# Side-chain swaps in an antibody Fv against a halobacterial cupin

The target is a Cupin 2 conserved barrel domain protein from Halobacteria: MPDVTSLETLEEAPHAEVFEERTPRTVRLQLDADDRVPKHRHPESNVVIHLIDGAVDLTLGEEVFGLEPGDVVRFDGDQDVSPYAVEDSTALVVFAPKTDA

The starting Fv, with heavy (HC) and light (LC) chains each numbered sequentially, is: VH: EVQLVQSGAEVKKPGASVKVSCKASGYTSTRLFMHWVRQAPGQGLEWIGGILPKSGTTKYRQKFQGRVTMTADTSTSTVYMELSSLRSEDTAVYYCARQYDDYEKKILIEGLAVWGQGTLVTVSS VL: DVQVTQSPSSLSASVGDRVTITCRSSQSSDDPNVFIFISWYLHKPGKAPQLLIYEVSSRLSGVPDRFSGSGSGTDFTLTISSLQPEDFATYYCMQTYNGLRTFGQGTKVEIK

Co-folded model of the target and the binder:
């Protein structure tokens, strides 16, 4: 049976686990304007971010990439990652485990 | 290069209001908040709040909620901070400040890297 | 109501000395959804503040490598490895938490 979650019912922020199941791990990222998640790494995963609403400037390593609603980005999690909310923003984040590290 | 140029010094009586402007020149981004910070004589730096020029969204330190209003005019790249019901304790140098970004170079600096020259506001009877 | 406590309030040191300034947040952070950013500023009379360090330990381009930042949890440090004559100034940490900025009280560094 599939697990189904409505993102708007989640209460935790900026990160809320979307499912109990962690393969794949799925997180709702919700940031108020001017909020940021500090630089961090996900060395065991490739990461997919789908921006649903708002505007996010995503730092990957030393560079910043602008995301608009509807954008999907995929990157290697073994680098500094830090999303900054230009506006109140909601995104879906999926962690795809790498094979054989 | 971004420069922030503020309006000139003001002298006000208690109970009045003051409106300080901050104009950005050179490369500028509407994607970042403009912040206001003050320093009273003999005191440290104090954050007042900030405004996102693109949307007009504001965040204020609780202490100033109800007395401060920030506005932006994106057509002139100018933000304003108005402080009402002035008291002698509001005598301070007021700075605008922001983070630095360069969208074409994909650079975003988290701290307040760009500052205006400061505006002295004196409140005296 | 977040408070940021900086110490010492002042210090005197000689050129070449190692100087350490600390910044402590009243905000406890064992919640994975709580983030604290620390930046450090230099401020001289008659001039605007200058950013030195952002995101705890990242040095702004053009800032001499004698300045470094470190720390985690609630305790953060600015270190000047070899104090120079131009380094006498007041130093501030600033915490960013939930989009709110809070400055420490400042540390005045005087050169003997």
């Amino acid at each position: 049976m599939p697990d189904v979650t409505s993102l708007e019912t989640l209460e935790e922020a900026p990160h809320a686990e979307v499912f109990e199941e962690r393969t794949p791990r799925t997180v709702r990222l919700q940031l108020d304007a001017d909020d940021r998640v500090p630089k961090h790494r996900h060395p065991e995963s490739n990461v997919v971010i789908h921006l649903i609403d708002g505007a996010v400037d995503l730092t990957l390593g030393e560079e910043v990439f602008g995301l608009e609603p509807g954008d999907v980005v995929r990157f290697d999690g073994d680098q500094d990652v830090s999303p900054y909310a230009v506006e109140d923003s909601t995104a879906l984040v999926v962690f795809a485990p790498k094979t054989d590290a | 290069e971004v420069q922030l140029v503020q309006s000139g010094a003001e002298v006000k009586k208690p109970g009045a209001s003051v409106k300080v402007s901050c104009k950005a020149s050179g490369y500028t981004s509407t994607r970042l908040f403009m912040h206001w910070v003050r320093q009273a004589p003999g005191q440290g730096l104090e954050w007042i709040g900030g405004i996102l020029p693109k949307s007009g969204t504001t965040k204020y330190r609780q202490k100033f909620q109800g007395r401060v209003t920030m506005t932006a005019d994106t057509s002139t790249s100018t933000v304003y901070m108005e402080l009402s019901s002035l008291r002698s304790e509001d005598t301070a140098v007021y700075y605008c400040a922001r983070q630095y970004d360069d969208y074409e170079k994909k650079i975003l600096i988290e701290g307040l890297a760009v500052w205006g020259q400061g505006t002295l506001v004196t409140v005296s009877s | 109501d977040v408070q940021v406590t900086q110490s010492p309030s002042s210090l005197s040191a000689s050129v070449g000395d190692r100087v350490t300034i600390t910044c402590r947040s009243s905000q406890s952070s064992d919640d994975p959804n709580v983030f604290i950013f620390i930046s450090w500023y230099l401020h001289k009379p008659g001039k605007a503040p200058q950013l030195l360090i952002y995101e705890v330990s990242s040095r702004l381009s053009g800032v001499p490598d004698r300045f470094s930042g470190s720390g985690s949890g609630t305790d953060f440090t600015l270190t000047i490895s070899s104090l120079q004559p131009e380094d006498f100034a007041t130093y501030y940490c600033m915490q960013t938490y939930n989009g709110l900025r809070t400055f420490g009280q400042g540390t005045k560094v005087e050169i003997k």

Every structure and binding verdict here comes from prediction rather than measurement.

## HC K106M/I107D

Evaluated against the starting design, HC K106M/I107D hurts predicted binding badly. In CDR-H3, K106 lies against target E63, V64 and F65 and makes a main-chain hydrogen bond with V64, while HC I107 only grazes that valine. The mutant has no reliable pose. Removing a positive charge and adding a negative one near target glutamates may be unfavorable, but neither swap can be blamed individually.

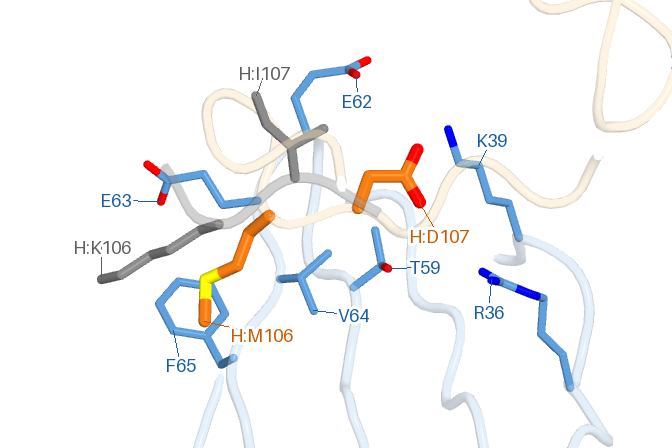
HC K106M/I107D overlaid on the earlier pose, with old side chains gray, new ones orange, and target R36, K39, T59 and E62 to F65 blue. In every panel, a dashed line is a polar contact in that particular model; only those that persist from model to model count as bonds in the text.

## HC F33E

Our calculations indicate that HC F33E strongly disfavors complex formation. This CDR-H1 ring rests on target A33 and D34, and with glutamate there the Fv finds no convincing placement. The swap probably costs twice, removing a flat packing surface and setting a carboxylate beside an aspartate.

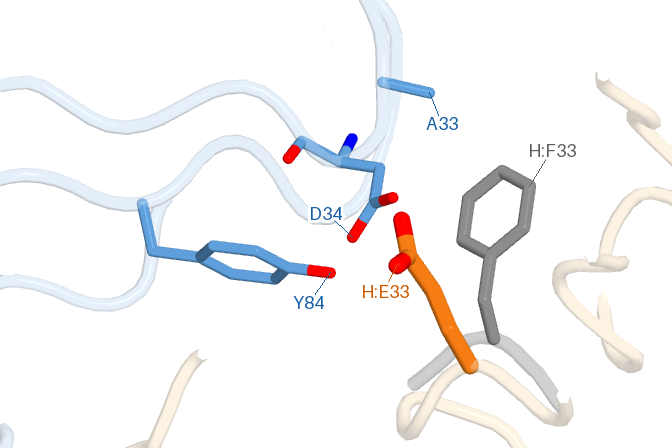
HC F33E overlaid on the earlier pose, with target A33, D34 and Y84.

## HC R31N with LC R101Y

The predicted outcome for HC R31N with LC R101Y, relative to the running best, is a large loss. HC R31 in CDR-H1 forms a salt bridge with target D57 and leans on V86, while LC R101 in CDR-L3 pairs with target D34. Neither replacement carries a charge, which plausibly explains why no dependable complex emerges, though the two effects cannot be separated.

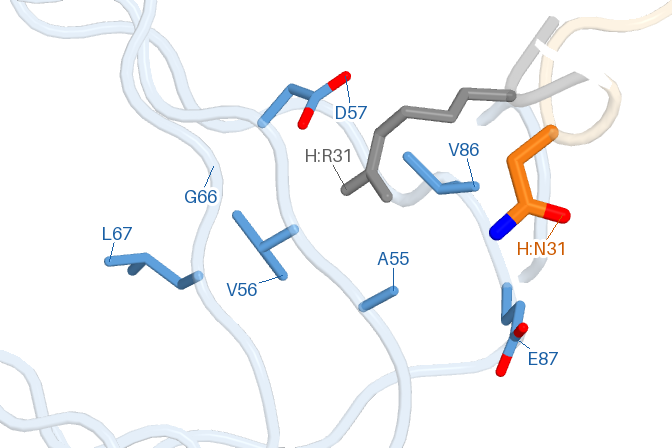
HC R31N overlaid on the earlier pose, with target A55 to D57, G66, L67, V86 and E87.

## HC R31I/K106F

When modelled, HC R31I/K106F hurts binding severely and leaves the pose uncertain. Isoleucine cannot replace the arginine's salt bridge to target D57, and phenylalanine puts a rigid ring where a flexible lysine follows target E63 to F65. Both sites offer some nonpolar surface, yet this pair of hydrophobic side chains does not appear to exploit it.

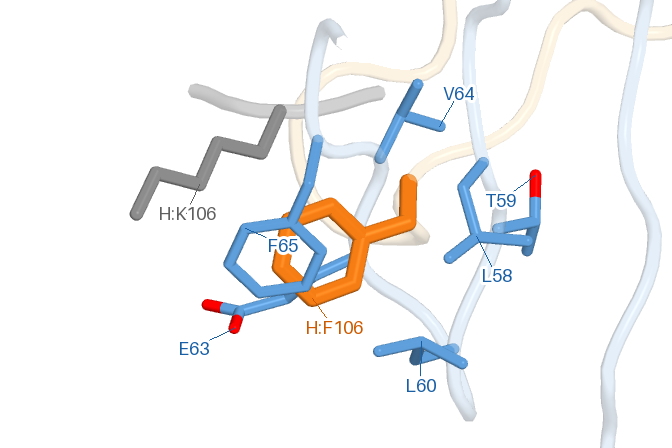
HC K106F overlaid on the earlier pose, with target L58 to L60 and E63 to F65.

## LC F35V/S58A

The calculations show LC F35V/S58A strongly disfavoring the complex. F35 in CDR-L1 covers a patch made by target P14, H15, V37 and P38, whereas S58 in CDR-L2 only brushes target K39. No trustworthy pose results. I suspect valine is too short to span the patch, but that swap is not tested alone.

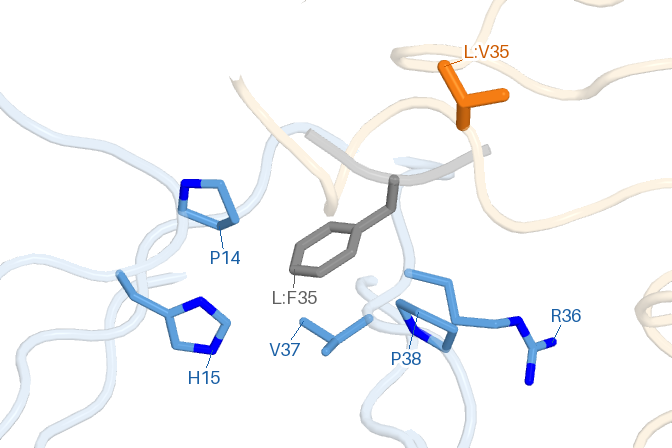
LC F35V overlaid on the earlier pose, with target P14, H15 and R36 to P38.

## HC K106G with LC G99A

Compared with the running best, HC K106G with LC G99A is a predicted loss. The first swap removes the side chain lying along target E63 to F65. The second adds a methyl to a CDR-L3 glycine whose backbone hydrogen-bonds to target D35. Gaining or losing glycine alters the shapes a loop can adopt, but without a settled pose the cause stays open.

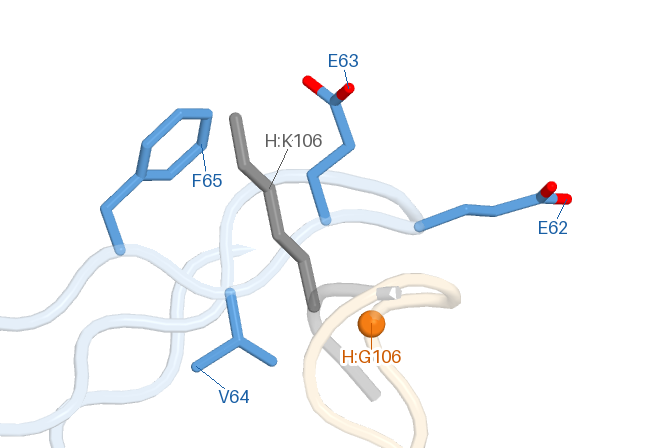
HC K106G, with target E62, E63, V64 and F65.

## HC R31M with LC F35D

On evaluation, HC R31M with LC F35D hurts predicted binding greatly, and the Fv cannot be placed with confidence. Methionine keeps much of arginine's length but has no charge for target D57. Aspartate brings a small, strongly hydrated group to the target's proline and valine patch. Either could be costly.

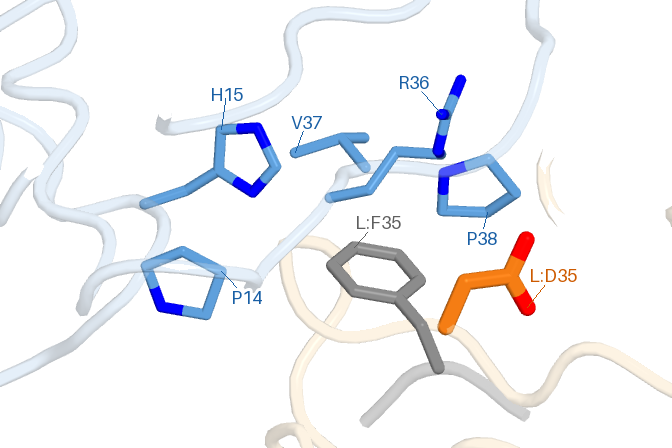
LC F35D overlaid on the earlier pose, with target P14, H15 and R36 to P38.

## LC F35W

Our calculations indicate that LC F35W is roughly neutral toward complex formation. Tryptophan retains the packing against target P14, H15, V37 and P38, and adds contact with R36, including a hydrogen bond to its backbone. The patch seems to accept a larger aromatic without rewarding the extra contacts. The starting design remains the running best.

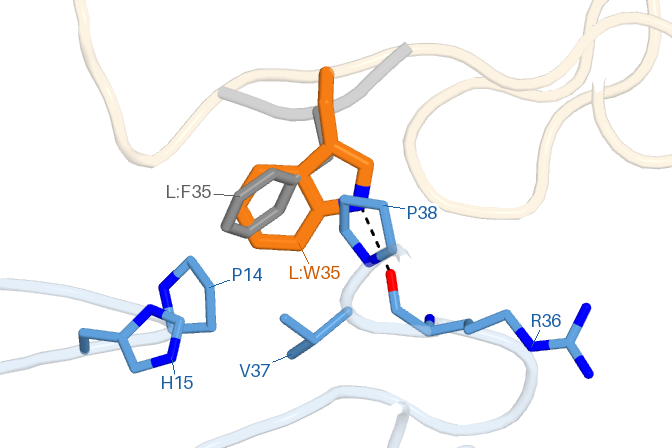
LC F35W, with target P14, H15 and R36 to P38.

## LC N98K

The predicted outcome for LC N98K, against the running best, is a gain. Asparagine and lysine at this CDR-L3 position both just skim target D35. Elsewhere, HC L108 loses its packing on target V64, and LC G99 loses its hydrogen bond to target D35, so direct contacts do not explain the improvement. Longer-range attraction to the target's acidic loop is a reasonable guess. The swap is carried forward.

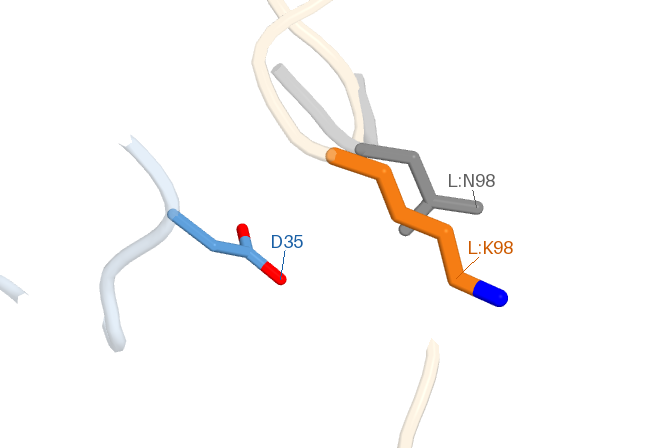
LC N98K, with target D35.

## HC K105S/K106G

Modelled on that background, HC K105S/K106G helps binding and joins the running best. K105 has no persistent target contact, and serine there lightly touches target E62. Glycine at HC 106 gives up the packing on target E63 and V64 and the main-chain hydrogen bond, keeping only a glancing contact with V64.

The contacts alone would not suggest a gain; perhaps CDR-H3 sits with less strain. K106G also appears in the losing mutant with LC G99A, so the result evidently depends on the accompanying swap or the background.

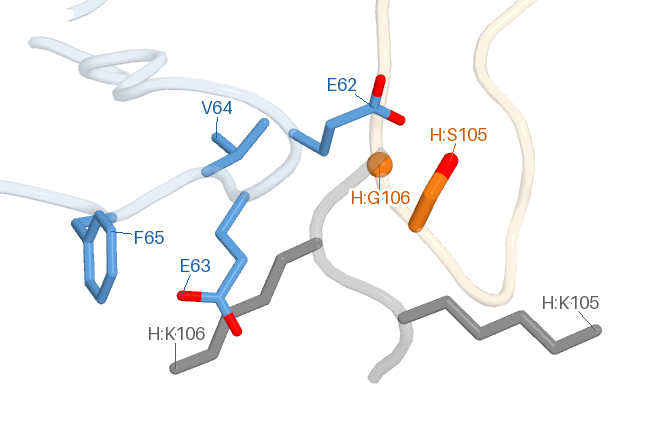
HC K105S/K106G, with target E62, E63, V64 and F65.

## LC K98Y

By our calculations, LC K98Y strongly disfavors association. The lysine sits at the fringe of target D32 and D35, and the tyrosine mutant yields no credible pose. A bulky neutral ring may fit poorly here while also forfeiting attraction to the aspartates.

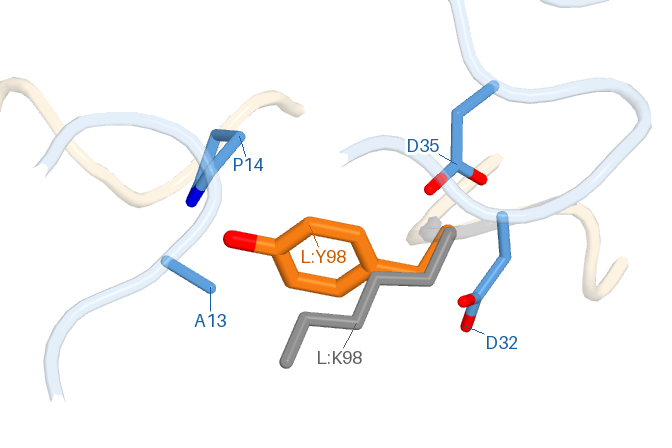
LC K98Y, with target A13, P14, D32 and D35.

## LC F35R

Next to the running best, LC F35R is a large predicted loss, with no well-defined complex. Arginine is long enough to reach target P14, H15, V37 and P38, but brings charge to a mostly nonpolar surface beside target R36. Since tryptophan is tolerated, aromatic character seems to matter more than size alone.

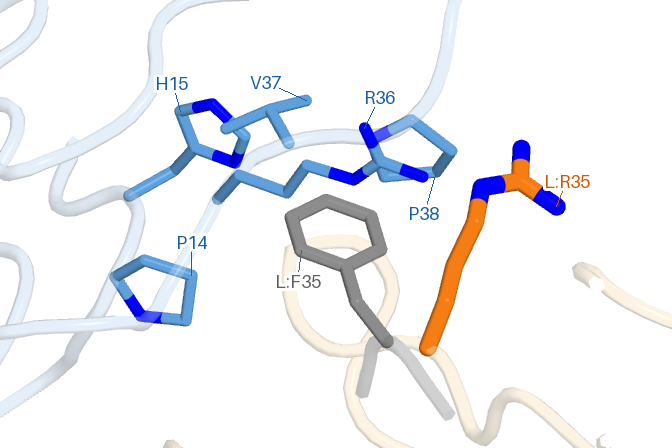
LC F35R overlaid on the earlier pose, with target P14, H15 and R36 to P38.

## LC V56T/L100R

Evaluation of LC V56T/L100R shows that it helps predicted binding, and both swaps are kept. Neither position, 56 in CDR-L2 or 100 in CDR-L3, holds a lasting target contact before or after, so contacts offer no explanation. The arginine may add attraction to the acidic loop facing CDR-L3, or either swap may adjust loop shape; neither can take sole credit.

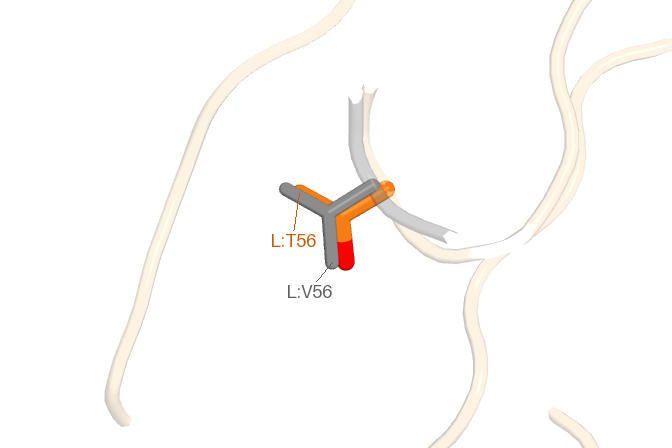
LC V56T, with no target residue close enough to draw.

## LC K98S

The calculations indicate that LC K98S disfavors complex formation. Lysine grazes target D32, A33 and D35, and serine still grazes both aspartates. Asparagine, tyrosine and serine have now each fared worse than lysine, which supports a role for positive charge here even without a salt bridge.

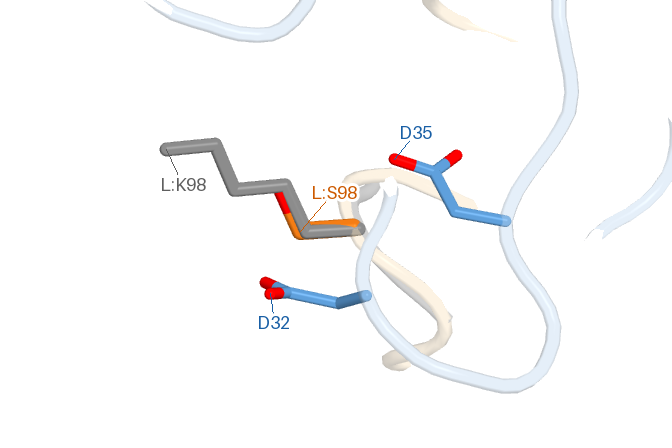
LC K98S, with target D32 and D35.

## LC F37Y/R101K

With the running best as reference, the computed outcome for LC F37Y/R101K is a large loss. The CDR-L1 tyrosine preserves the packing on target R36 and P38 and adds a hydrogen bond to the R36 backbone. The lysine still pairs with target D34, while HC Y103 loses its packing on target V64.

These modest changes hardly account for so large a drop. Burying a hydroxyl may be expensive, or lysine may hold the aspartate less well than arginine's broad guanidinium group.

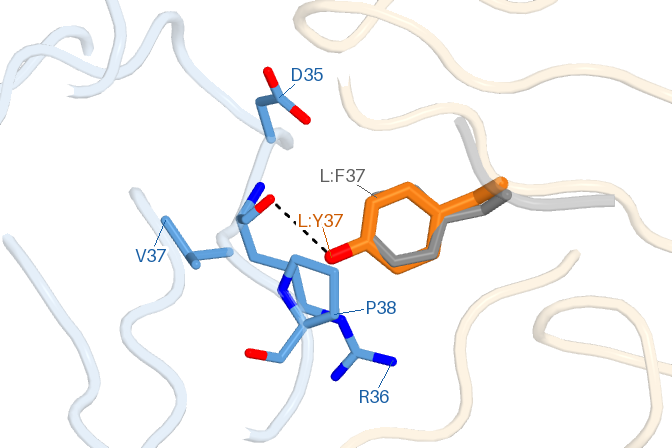
LC F37Y, with target D35, R36, V37 and P38.

## HC H35M with LC N33L

In the models, HC H35M with LC N33L hurts binding badly and gives no reliable pose. HC H35 hydrogen-bonds to target D34. LC N33 in CDR-L1 hydrogen-bonds to target E12 and H15 and to the backbone of A13 and H15, while nestling against P14 and H15. Nonpolar side chains cannot reproduce these bonds, a likely cause, although each swap's share is unknown.

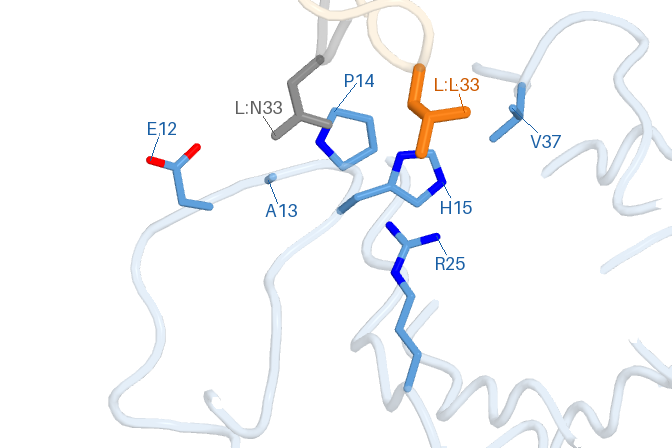
LC N33L overlaid on the earlier pose, with target E12 to H15, R25 and V37.

## HC F33R with LC E55Q

Our calculations show HC F33R with LC E55Q disfavoring the complex. The arginine stays against target D34, drops the packing on A33, and hydrogen-bonds to Y84 and the V86 backbone. The CDR-L2 glutamine reduces a salt bridge with target R36 to a faint touch.

The surroundings shift too. HC S55, Q99 and L108 gain hydrogen bonds to target E87, Y84 and R36, respectively. Meanwhile HC L32 and K59 lose their packing on target Y84 and A33, and HC K54 loses its salt bridge with target E87. The new hydrogen bonds apparently do not repay the lost packing and ion pairs.

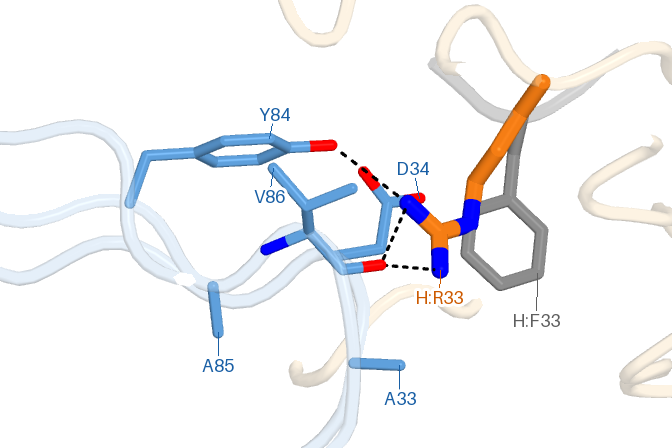
HC F33R, with target A33, D34 and Y84 to V86.

## HC K105S/K106G with LC V56T/N98K/L100R

The best design overall carries HC K105S/K106G and LC V56T/N98K/L100R. It is predicted to bind far better than the start, and its interface is modelled with confidence.

Its sequence is: VH: EVQLVQSGAEVKKPGASVKVSCKASGYTSTRLFMHWVRQAPGQGLEWIGGILPKSGTTKYRQKFQGRVTMTADTSTSTVYMELSSLRSEDTAVYYCARQYDDYESGILIEGLAVWGQGTLVTVSS VL: DVQVTQSPSSLSASVGDRVTITCRSSQSSDDPNVFIFISWYLHKPGKAPQLLIYETSSRLSGVPDRFSGSGSGTDFTLTISSLQPEDFATYYCMQTYKGRRTFGQGTKVEIK

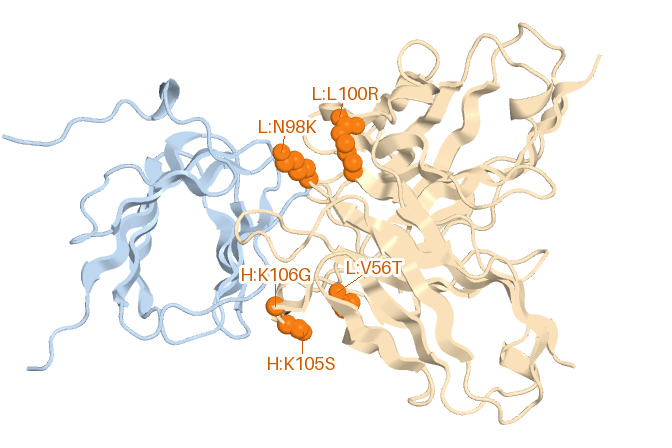
The whole final complex, with the target pale blue, the binder pale orange, and side chains that differ from the start as orange spheres.

## What this target wants from a binder

The predictions favor aromatic packing surrounded by matched charges. LC 35 prefers phenylalanine or tryptophan over target P14, H15, V37 and P38. LC F37 covers target R36 and P38, and HC F33 rests on target A33 and D34. Around them, HC R31, HC K54 and LC R101 pair with target D57, E87 and D34, respectively, and LC E55 pairs with target R36. LC N33 hydrogen-bonds along target E12 to H15, and HC H35 to target D34.

Support for many of these positions comes from double mutants. HC K54 is never swapped, nor are HC L32, L52, Y103 and L108, which together cover target V64, Y84 and V86.

The predicted gains lie at the margins: lysine at LC 98 near the target's aspartates, the small serine and glycine pair at HC 105 and 106, and LC T56 with R100. The models argue against putting charge in place of the rings at HC 33 and LC 35, neutralizing salt bridges, or making hydrogen-bonding side chains nonpolar. Even a conservative pair such as LC F37Y/R101K can be costly, and an added hydrogen bond is not enough reason to expect tighter binding.